The target was an RNA pyrophosphohydrolase from Planococcaceae, or possibly one domain of it.

Target sequence: MMVELRKKVLAYITRGDGPDQQLLVYTMKDHPESGVQVPGGTIDRGELLMDALYREIEEETGILKDDLVLIGKLAKNTYFPRHRDRKYERTIFQLEYKGDGPDQWEHTVTGEGKDQGLELEIRWMRLSDIPDLAEKQDMAIDAL

Starting binder, a miniprotein of 84 residues: NRAEELRQALKEAEELLDAPEYELSMQEEARAIIRKYITDPEQAAKFEGYFPPEGEPQSQVAFSRAVANVLLGFSKEAAEVKAQ

The two are predicted to dock like this:
Amino acid sequence: MMVELRKKVLAYITRGDGPDQQLLVYTMKDHPESGVQVPGGTIDRGELLMDALYREIEEETGILKDDLVLIGKLAKNTYFPRHRDRKYERTIFQLEYKGDGPDQWEHTVTGEGKDQGLELEIRWMRLSDIPDLAEKQDMAIDAL
Amino acid sequence: NRAEELRQALKEAEELLDAPEYELSMQEEARAIIRKYITDPEQAAKFEGYFPPEGEPQSQVAFSRAVANVLLGFSKEAAEVKAQ
């Protein structure tokens, strides 16, 4: 039996320098058991990797491409969700935020996916304070 | 036509970002893609300038940023061609 492959992007959106560097994270307002996460999602069939990256960031946070500077790819890794015949192939990028938006906000997920309409609580968190992230999304934190 | 060439250029350059690990030979692959799709020498030199001199290594992060800049350049031209 073949394991289903899903290609995903994750965005490590950072601001600040040195020990004060922060990472943008979110939680699902109505589903706190889902844990702390970073922006990301499935690359659609036929979609370019970079287009998926910026699309997912905008859909989940409202942050526009013009407020971001791509720093580069940090890692590509594999994650096997427990109790599933699935394999996530995740490409993780760092982007630097250059906007002047708030330190915390709520955002309703846009787009046409199954997560459309979910309310997210988005905030900046110092790297030193980052807990274990959902689904091992923190696997490349040490590459920052 | 130019639109199709640019779509192919985007596909080839993105495969460098999709690779699991950076290897030094991929810098030359990136340069080959640039030379294949950019015939204006001044524009080609601009894109090749995102990479260090031949044989000089760089980090995976720096390489991926250089490739992403190339992708951005191709995407920009593709959008301009579609707007005509």
């Amino acid at each position: 039996m073949m394991v289903e492959l899903r290609k995903k992007v994750l965005a490590y959106i950072t601001r600040g320098d040195g020990p004060d560097q922060q990472l943008l994270v979110y939680t699902m307002k109505d589903h706190p058991e889902s844990g702390v996460q970073v922006p990301g999602g499935t690359i659609d069939r036929g979609e370019l990797l970079m287009d998926a990256l910026y699309r997912e960031i905008e859909e989940e946070t409202g942050i526009l491409k013009d407020d971001l500077v791509l720093i580069g790819k940090l890692a590509k890794n594999t994650y096997f969700p427990r109790h599933r015949d699935r394999k996530y192939e995740r490409t993780i990028f760092q982007l630097e935020y250059k906007g002047d938006g708030p330190d915390q906000w709520e955002h309703t997920v846009t787009g046409e996916g199954k997560d459309q309409g979910l309310e997210l609580e988005i905030r900046w968190m110092r790297l030193s304070d980052i807990p274990d992230l959902a689904e091992k999304q923190d696997m490349a934190i040490d590459a920052l | 036509n130019r639109a199709e060439e640019l779509r192919q250029a985007l596909k080839e350059a993105e495969e460098l970002l999709d690779a699991p690990e950076y290897e030094l030979s991929m810098q030359e692959e990136a340069r080959a893609i640039i030379r294949k799709y950019i015939t204006d020498p001044e524009q080609a030199a601009k894109f090749e300038g995102y990479f260090p001199p031949e044989g000089e290594p760089q980090s995976q992060v720096a390489f991926s940023r250089a490739v992403a800049n190339v992708l951005l350049g191709f995407s920009k031209e593709a959008a301009e061609v579609k707007a005509q």

The site on the target combined a hydrophobic patch at Leu48, Leu49 and Met50 with a strand running from Leu70 to Lys76, and also took in Lys7, Lys65, Glu89 and Thr91. The binder met it mainly with its first and fourth helices. All structures and outcomes here were computed rather than measured, and real binding may differ. Each step introduced mutations into the incumbent, the best binder so far, and was judged against it.

The first step put glutamine in place of Asp18 and phenylalanine in place of Arg65. Asp18, in the first helix, had formed salt bridges with the target's Lys7 and Lys76, while Arg65, in the fourth, had rested against the target's Ile71. The variant came out far behind in the prediction, with no reliable binding geometry. Losing the negative charge was a plausible cause, although the bulky ring could also have contributed.

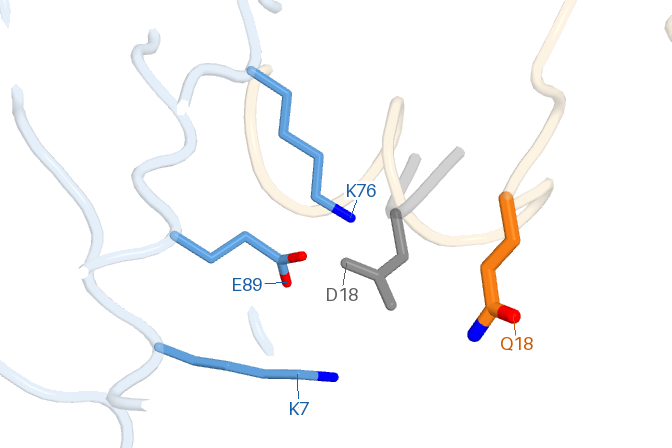
Glutamine in place of Asp18, overlaid on the earlier pose, with the old side chain gray, the new one orange and the target's Lys7, Lys76 and Glu89 blue. The close-ups each come from a single predicted structure, whose polar contacts are dashed; the text counts only contacts that most of the models share.

Next came proline in place of Glu14 and glycine in place of Ala68. Glu14 had lain against the target's Leu48 and Leu49, hydrogen bonding to the latter's backbone, and Ala68 had touched the target's Leu70. The modelled interaction became much weaker, and the binder's placement was uncertain. Proline and glycine both tend to destabilize helices, so either could have disturbed the binding face.

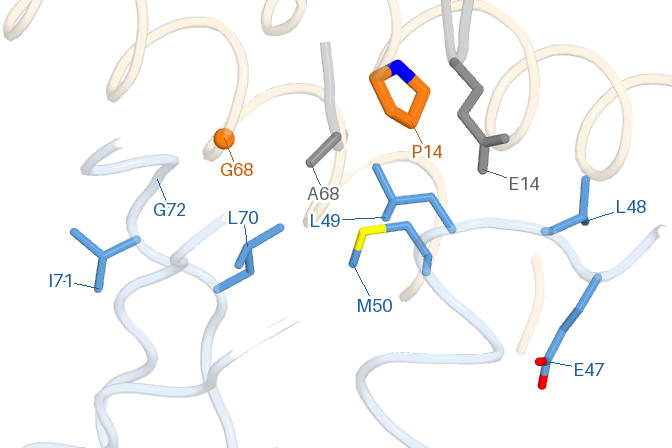
Proline in place of Glu14 and glycine in place of Ala68, near the target's Leu48, Leu49 and Leu70.

Glycine in place of Pro20 altered a loop residue that only grazed the target's Lys73 and Lys76. This mutation was predicted to diminish binding and left no dependable pose. Since proline made so little contact, its value probably lay in stiffening the loop after the first helix.

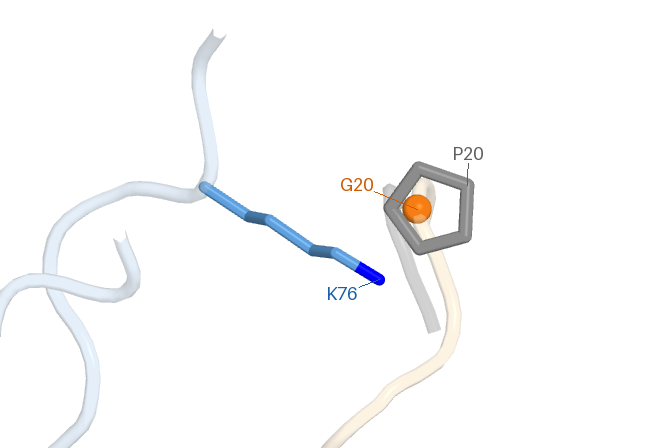
Glycine in place of Pro20, beside the target's Lys76.

Valine in place of Arg7, a first-helix residue without steady target contact, was paired with leucine in place of Ala68, the neighbour of the target's Leu70. The pair came out behind in the prediction, and its contacts could not be assigned. Leucine may have crowded the interface, or valine may have weakened its helix.

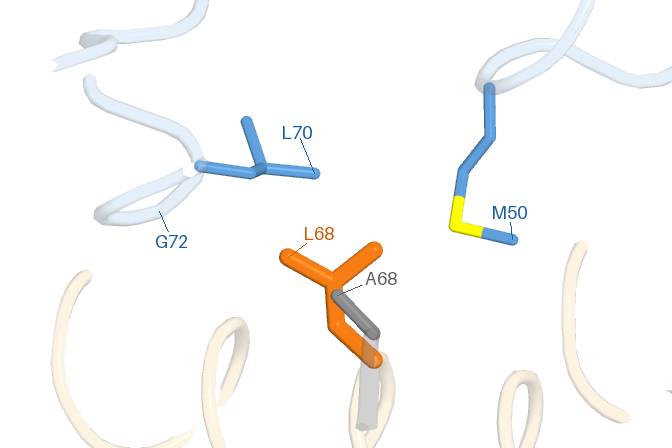
Leucine in place of Ala68, with the target's Met50, Leu70 and Gly72.

Isoleucine in place of Asp18 and valine in place of Arg65 changed the partner of the target's Lys7 and Lys76 and the residue lying on its Ile71. Predicted binding fell sharply, and no convincing arrangement emerged. Charge loss was again a suspect, as was branching close to the backbone, which suits helices poorly.

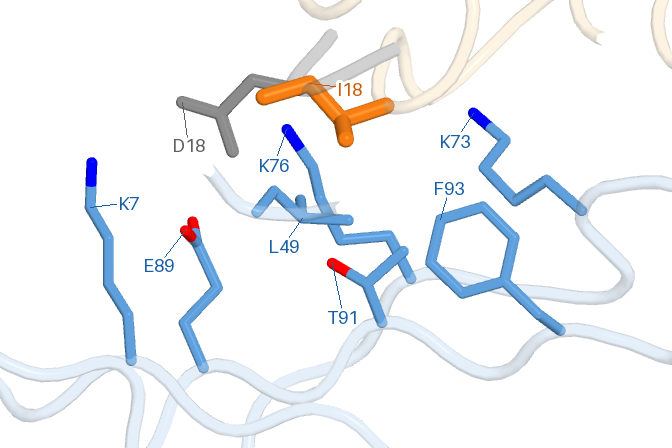
Isoleucine in place of Asp18, among the target's Lys7, Leu49, Lys76 and Glu89.

In the fourth helix, the next step put leucine in place of Val61, which had touched the target's Leu74, and glutamate in place of Leu72, which had brushed the target's Lys65. The variant came out ahead in the prediction and became the incumbent. Leu61 now met the target's Gly72, and Glu72 formed a salt bridge with the target's Lys65. An acid plausibly suited that charged neighbour better than leucine had, but this step could not separate the mutations.

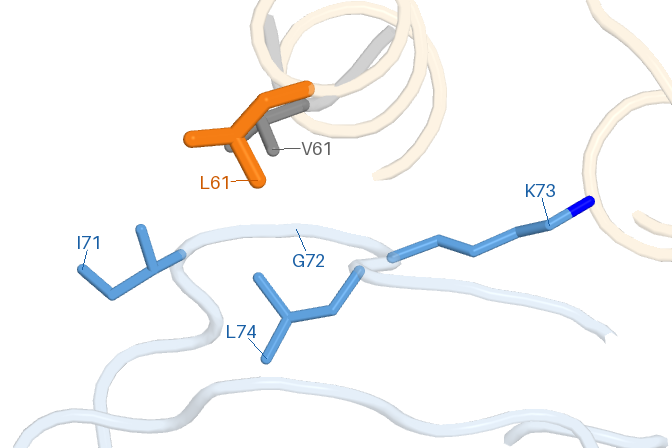
Leucine in place of Val61, along the target's strand from Ile71 to Leu74.

Alanine in place of Leu17, phenylalanine in place of Leu61 and methionine in place of Ala68 were tried together. The old side chains had contacted the target's Met50, Gly72 and Leu70, respectively. The combination was predicted to diminish binding greatly and gave no trustworthy pose. Shrinking one hydrophobic side chain while enlarging the others may have spoiled the fit of the helices against the target.

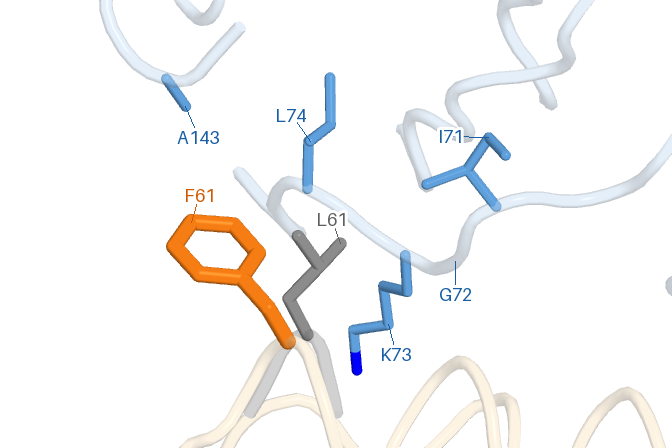
Phenylalanine in place of Leu61, overlaid on the earlier pose by the target's Ile71 to Leu74.

Asparagine in place of Glu14 changed a residue that lay on the target's Leu48 and Leu49 and, in this incumbent, hydrogen bonded to the backbone of the target's Leu49 and Met50. The modelled interaction grew much stronger, and the mutation was carried forward. Asn14 kept the contact with the target's Leu48 and the bond to its Leu49, while the binder's Leu10 regained contact with that same Leu48. A short, neutral amide probably satisfied the backbone without bringing a charge against the hydrophobic patch.

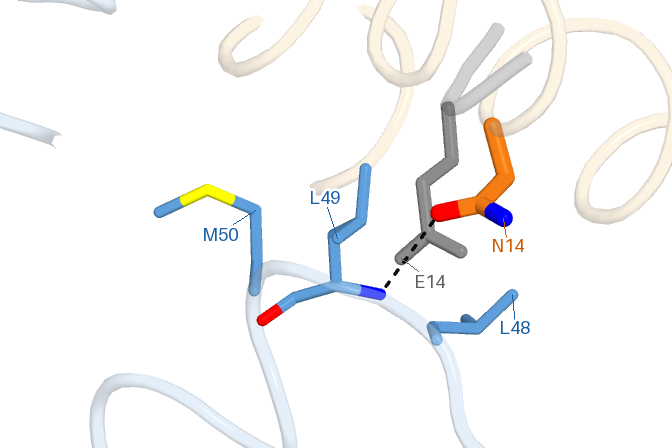
Asparagine in place of Glu14, at the target's Leu48, Leu49 and Met50.

The following step combined leucine in place of Asn14, glutamine in place of Asp18 and tyrosine in place of Leu61. On the target, these residues had engaged the Leu49 backbone, Lys7 and Lys76, and Ile71 and Gly72, respectively. The variant fell far behind in the prediction, with its position unresolved. Removing both a hydrogen-bonding side chain and a charge offered a likely explanation, though tyrosine's bulk might have mattered too.

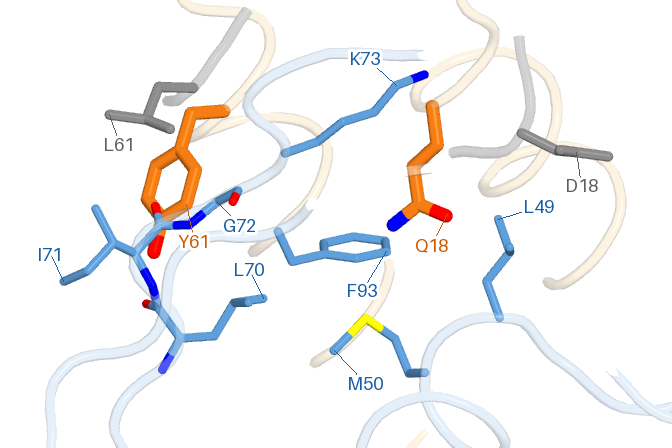
Tyrosine in place of Leu61 and glutamine in place of Asp18, overlaid on the earlier pose near the target's Leu49, Ile71 and Gly72.

Tyrosine in place of Ser64 came with isoleucine in place of Arg65. Ser64 had hydrogen bonded to the backbone of the target's Lys73, while Arg65 only skimmed the target's Leu70 and Ile71. Binding was predicted to be much weaker, and no clear complex formed. Tyrosine also carries a hydroxyl, but its ring probably could not fit where serine approached the strand.

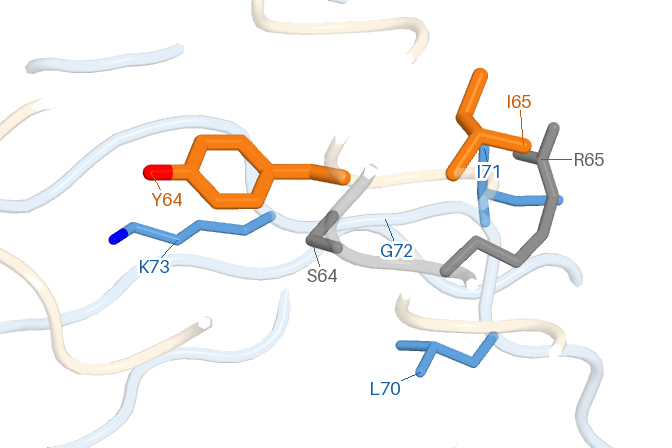
Tyrosine in place of Ser64 and isoleucine in place of Arg65, facing the target's Leu70 to Lys73.

Valine in place of Leu61 then shortened the side chain resting on the target's Ile71 and Gly72. The prediction was essentially level, so the incumbent stayed. Val61 still reached the target's Ile71, and the binder's Gln60 gained contact with the target's Lys73. Either aliphatic residue seemed adequate, which suggested that the earlier paired gain owed more to the mutation at binder position 72.

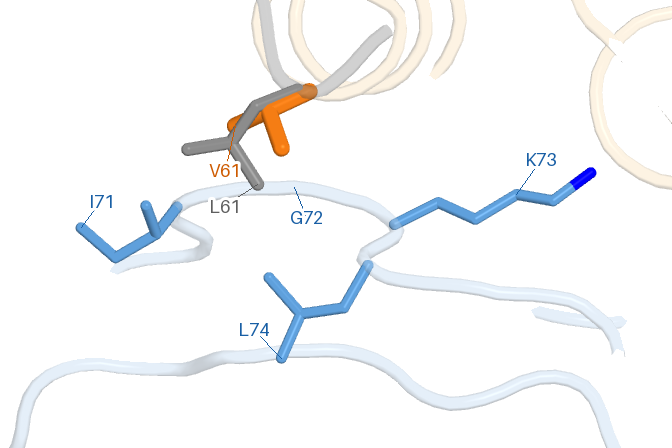
Valine in place of Leu61, beside the target's Ile71 and Gly72.

Phenylalanine in place of Leu17 enlarged a first-helix residue nestled among the target's Leu49, Met50 and Phe93, with a backbone hydrogen bond to its Lys73. The modelled interaction weakened greatly. Yet Phe17 retained all those contacts, and the binder's Ser64 added one with the target's Gly72. The contacts did not explain the loss, although a rigid ring may have fitted less comfortably than leucine.

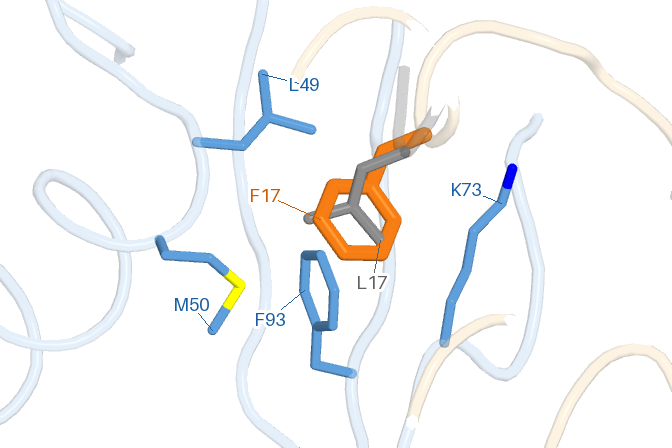
Phenylalanine in place of Leu17, among the target's Leu49, Met50, Lys73 and Phe93.

Another step introduced proline in place of Leu17, aspartate in place of Pro20 and valine in place of Leu61. On the target, Leu17 had occupied the hydrophobic patch, Pro20 had grazed Lys76, and Leu61 had met Ile71 and Gly72. This design came out far behind in the prediction and lacked a credible pose. Because valine alone had been tolerated, suspicion fell on the helix-breaking proline and the altered loop.

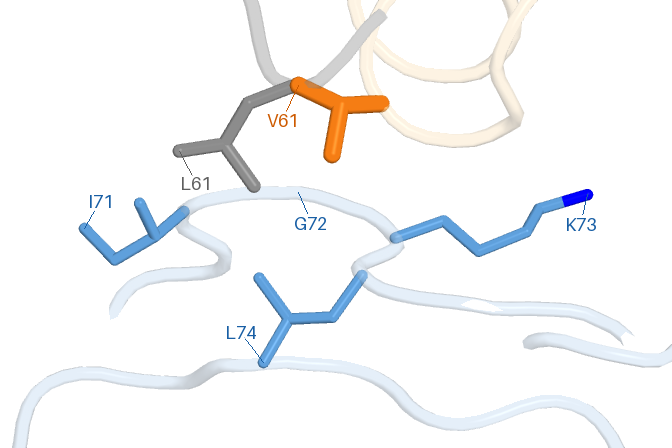
Valine in place of Leu61, with the target's Ile71 to Leu74.

Tyrosine in place of Leu17 and threonine in place of Leu61 brought hydroxyl groups to positions that had touched the target's hydrophobic patch and its Ile71 and Gly72. Together they were predicted to diminish binding severely. Tyr17 contacted the target's Met50, Lys73 and Phe93, but Thr61 found no steady partner. The binder's Ala68 gained contact with the target's Leu70, whereas its Leu10, Asp18 and Gln60 lost their links to the target's Leu48, Leu49 and Leu74, respectively. The binder appeared to have shifted, perhaps to accommodate the ring.

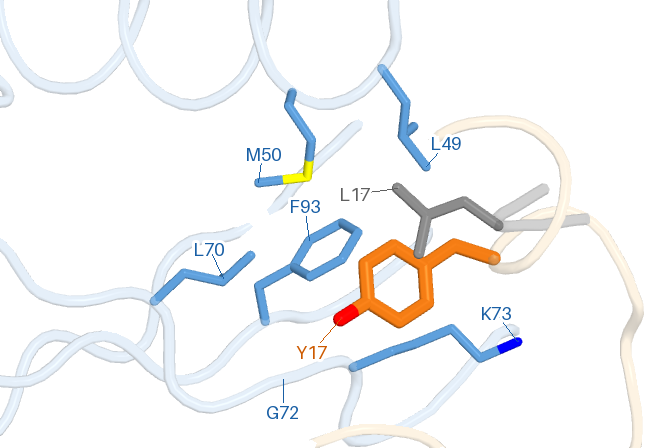
Tyrosine in place of Leu17, near the target's Leu49, Met50, Lys73 and Phe93.

Next were valine in place of Ile38, valine in place of Leu61 and glutamine in place of Leu71. Ile38 sat in a loop without steady target contact, Leu61 lay on the target's Ile71 and Gly72, and Leu71, in the fourth helix, brushed the target's Met50. The set was predicted to boost binding and became the incumbent. Val38 stayed off the interface, Val61 touched the target's Ile71, and Gln71 lightly met its Leu48 and Met50. The binder's Gln60 gained contact with the target's Lys73, while Leu17 lost the target's Leu49 and Phe93. These contacts gave no clear explanation, and no single mutation could be credited.

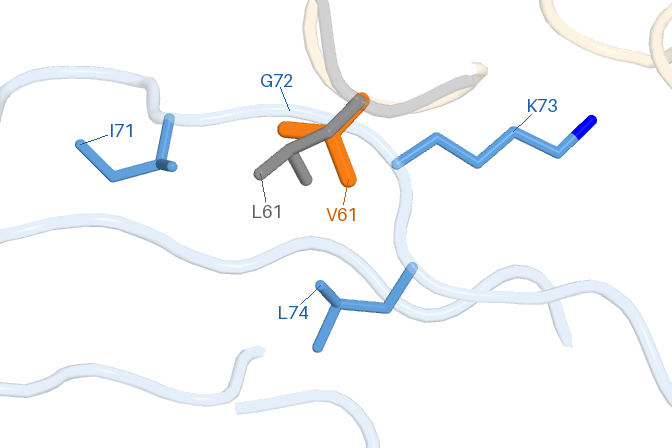
Valine in place of Leu61, opposite the target's Ile71, Gly72, Lys73 and Leu74.

Lysine in place of Gln71 added a charge where the binder just reached the target's Leu48 and Met50. Predicted binding dropped steeply, leaving the pose in doubt. Leucine and glutamine had both been accommodated, so a positive charge may have been unwelcome beside this hydrophobic patch on a lysine-rich site.

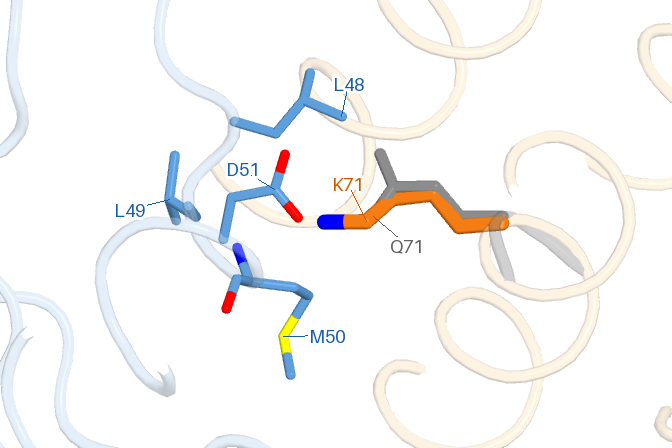
Lysine in place of Gln71, overlaid on the earlier pose near the target's Leu48, Met50 and Asp51.

Phenylalanine in place of Asn14, tyrosine in place of Asp18 and isoleucine in place of Gln60 followed. Asn14 and Gln60 had hydrogen bonded to the target's backbone at Leu49 and Leu74, and Asp18 had paired with its Lys7 and Lys76. The modelled interaction became far weaker, with no settled geometry. The larger, more hydrophobic side chains presumably could not replace those polar links.

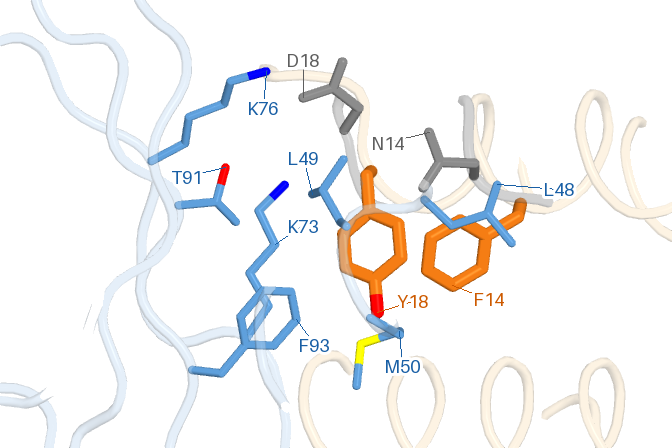
Tyrosine in place of Asp18 and phenylalanine in place of Asn14, overlaid on the earlier pose by the target's Leu48, Leu49 and Lys76.

Phenylalanine in place of Asn14 was also tried alone, replacing the residue that touched the target's Leu48 and bonded to its Leu49 backbone. It came out far behind in the prediction. Phe14 lay against both leucines but made no hydrogen bond, and the binder's Asp18 lost contact with the target's Leu49. Hydrophobic contact apparently did not compensate for leaving a backbone group without its partner.

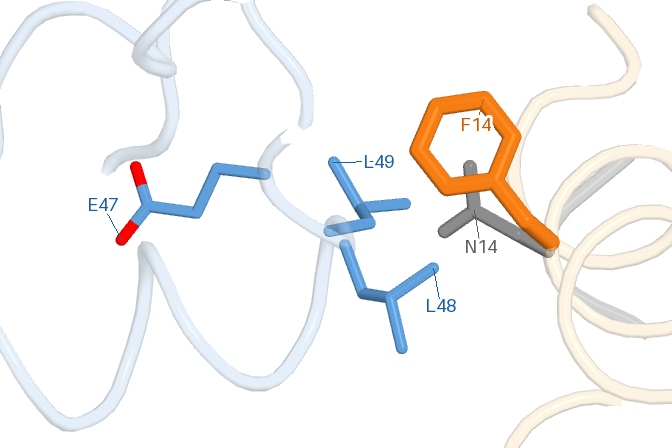
Phenylalanine in place of Asn14, at the target's Glu47, Leu48 and Leu49.

Asparagine in place of Gln60 was combined with alanine in place of Glu72. Gln60 had touched the target's Lys73 and bonded to its Leu74 backbone, while Glu72 had paired with the target's Lys65. Predicted binding was about unchanged, and the incumbent was retained. Asn60 bonded to the target's Lys73 backbone instead, Val61 gained contact with the target's Gly72, and Ala72 had no steady partner. The salt bridge thus seemed dispensable, unless the other changes masked its loss.

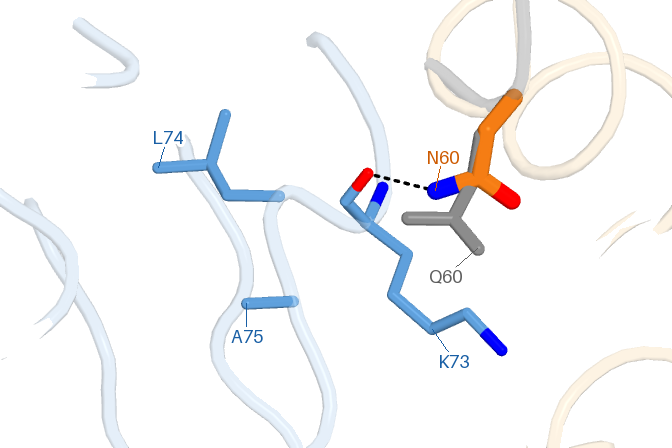
Asparagine in place of Gln60, beside the target's Lys73, Leu74 and Ala75.

The best design overall came out far ahead of the start in the prediction, with a confidently modelled interface. It carried asparagine in place of Glu14, valine in place of Ile38, glutamine in place of Leu71 and glutamate in place of Leu72, while position 61 had returned to valine.

Final sequence: NRAEELRQALKEANELLDAPEYELSMQEEARAIIRKYVTDPEQAAKFEGYFPPEGEPQSQVAFSRAVANVQEGFSKEAAEVKAQ

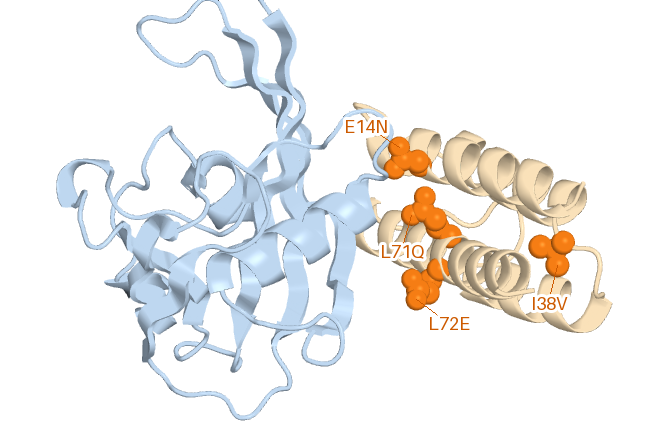
The whole final complex, with the target pale blue, the binder pale orange and the side chains that differ from the start as orange spheres.

Against this target, the predictions favored a first helix that combined aliphatic packing with well-placed polar groups. The binder's Leu10 and Leu17 covered the target's Leu48 and Met50, and Asn14, the clearest single improvement, offered a small neutral amide to the target's Leu49 backbone. Asp18 supplied a negative charge for the target's Lys7 and Lys76, although it was never mutated alone. Backbone groups of binder residues 17 to 19 bonded to the target's Lys73 and Lys76, with proline preferred just beyond them.

Along the target's strand, the predictions favored an amide at binder position 60, valine or leucine at 61, and retention of Ser64, Arg65 and Ala68, though these last were only changed in combinations. At the edge, they accepted an uncharged residue at binder position 71 and glutamate or alanine at 72. They most directly disfavored phenylalanine at 14 or 17, glycine at 20 and lysine at 71. The combined mutations also argued against proline within the first helix, loss of the acid at 18, and bulky side chains where the fourth helix lay close to the target.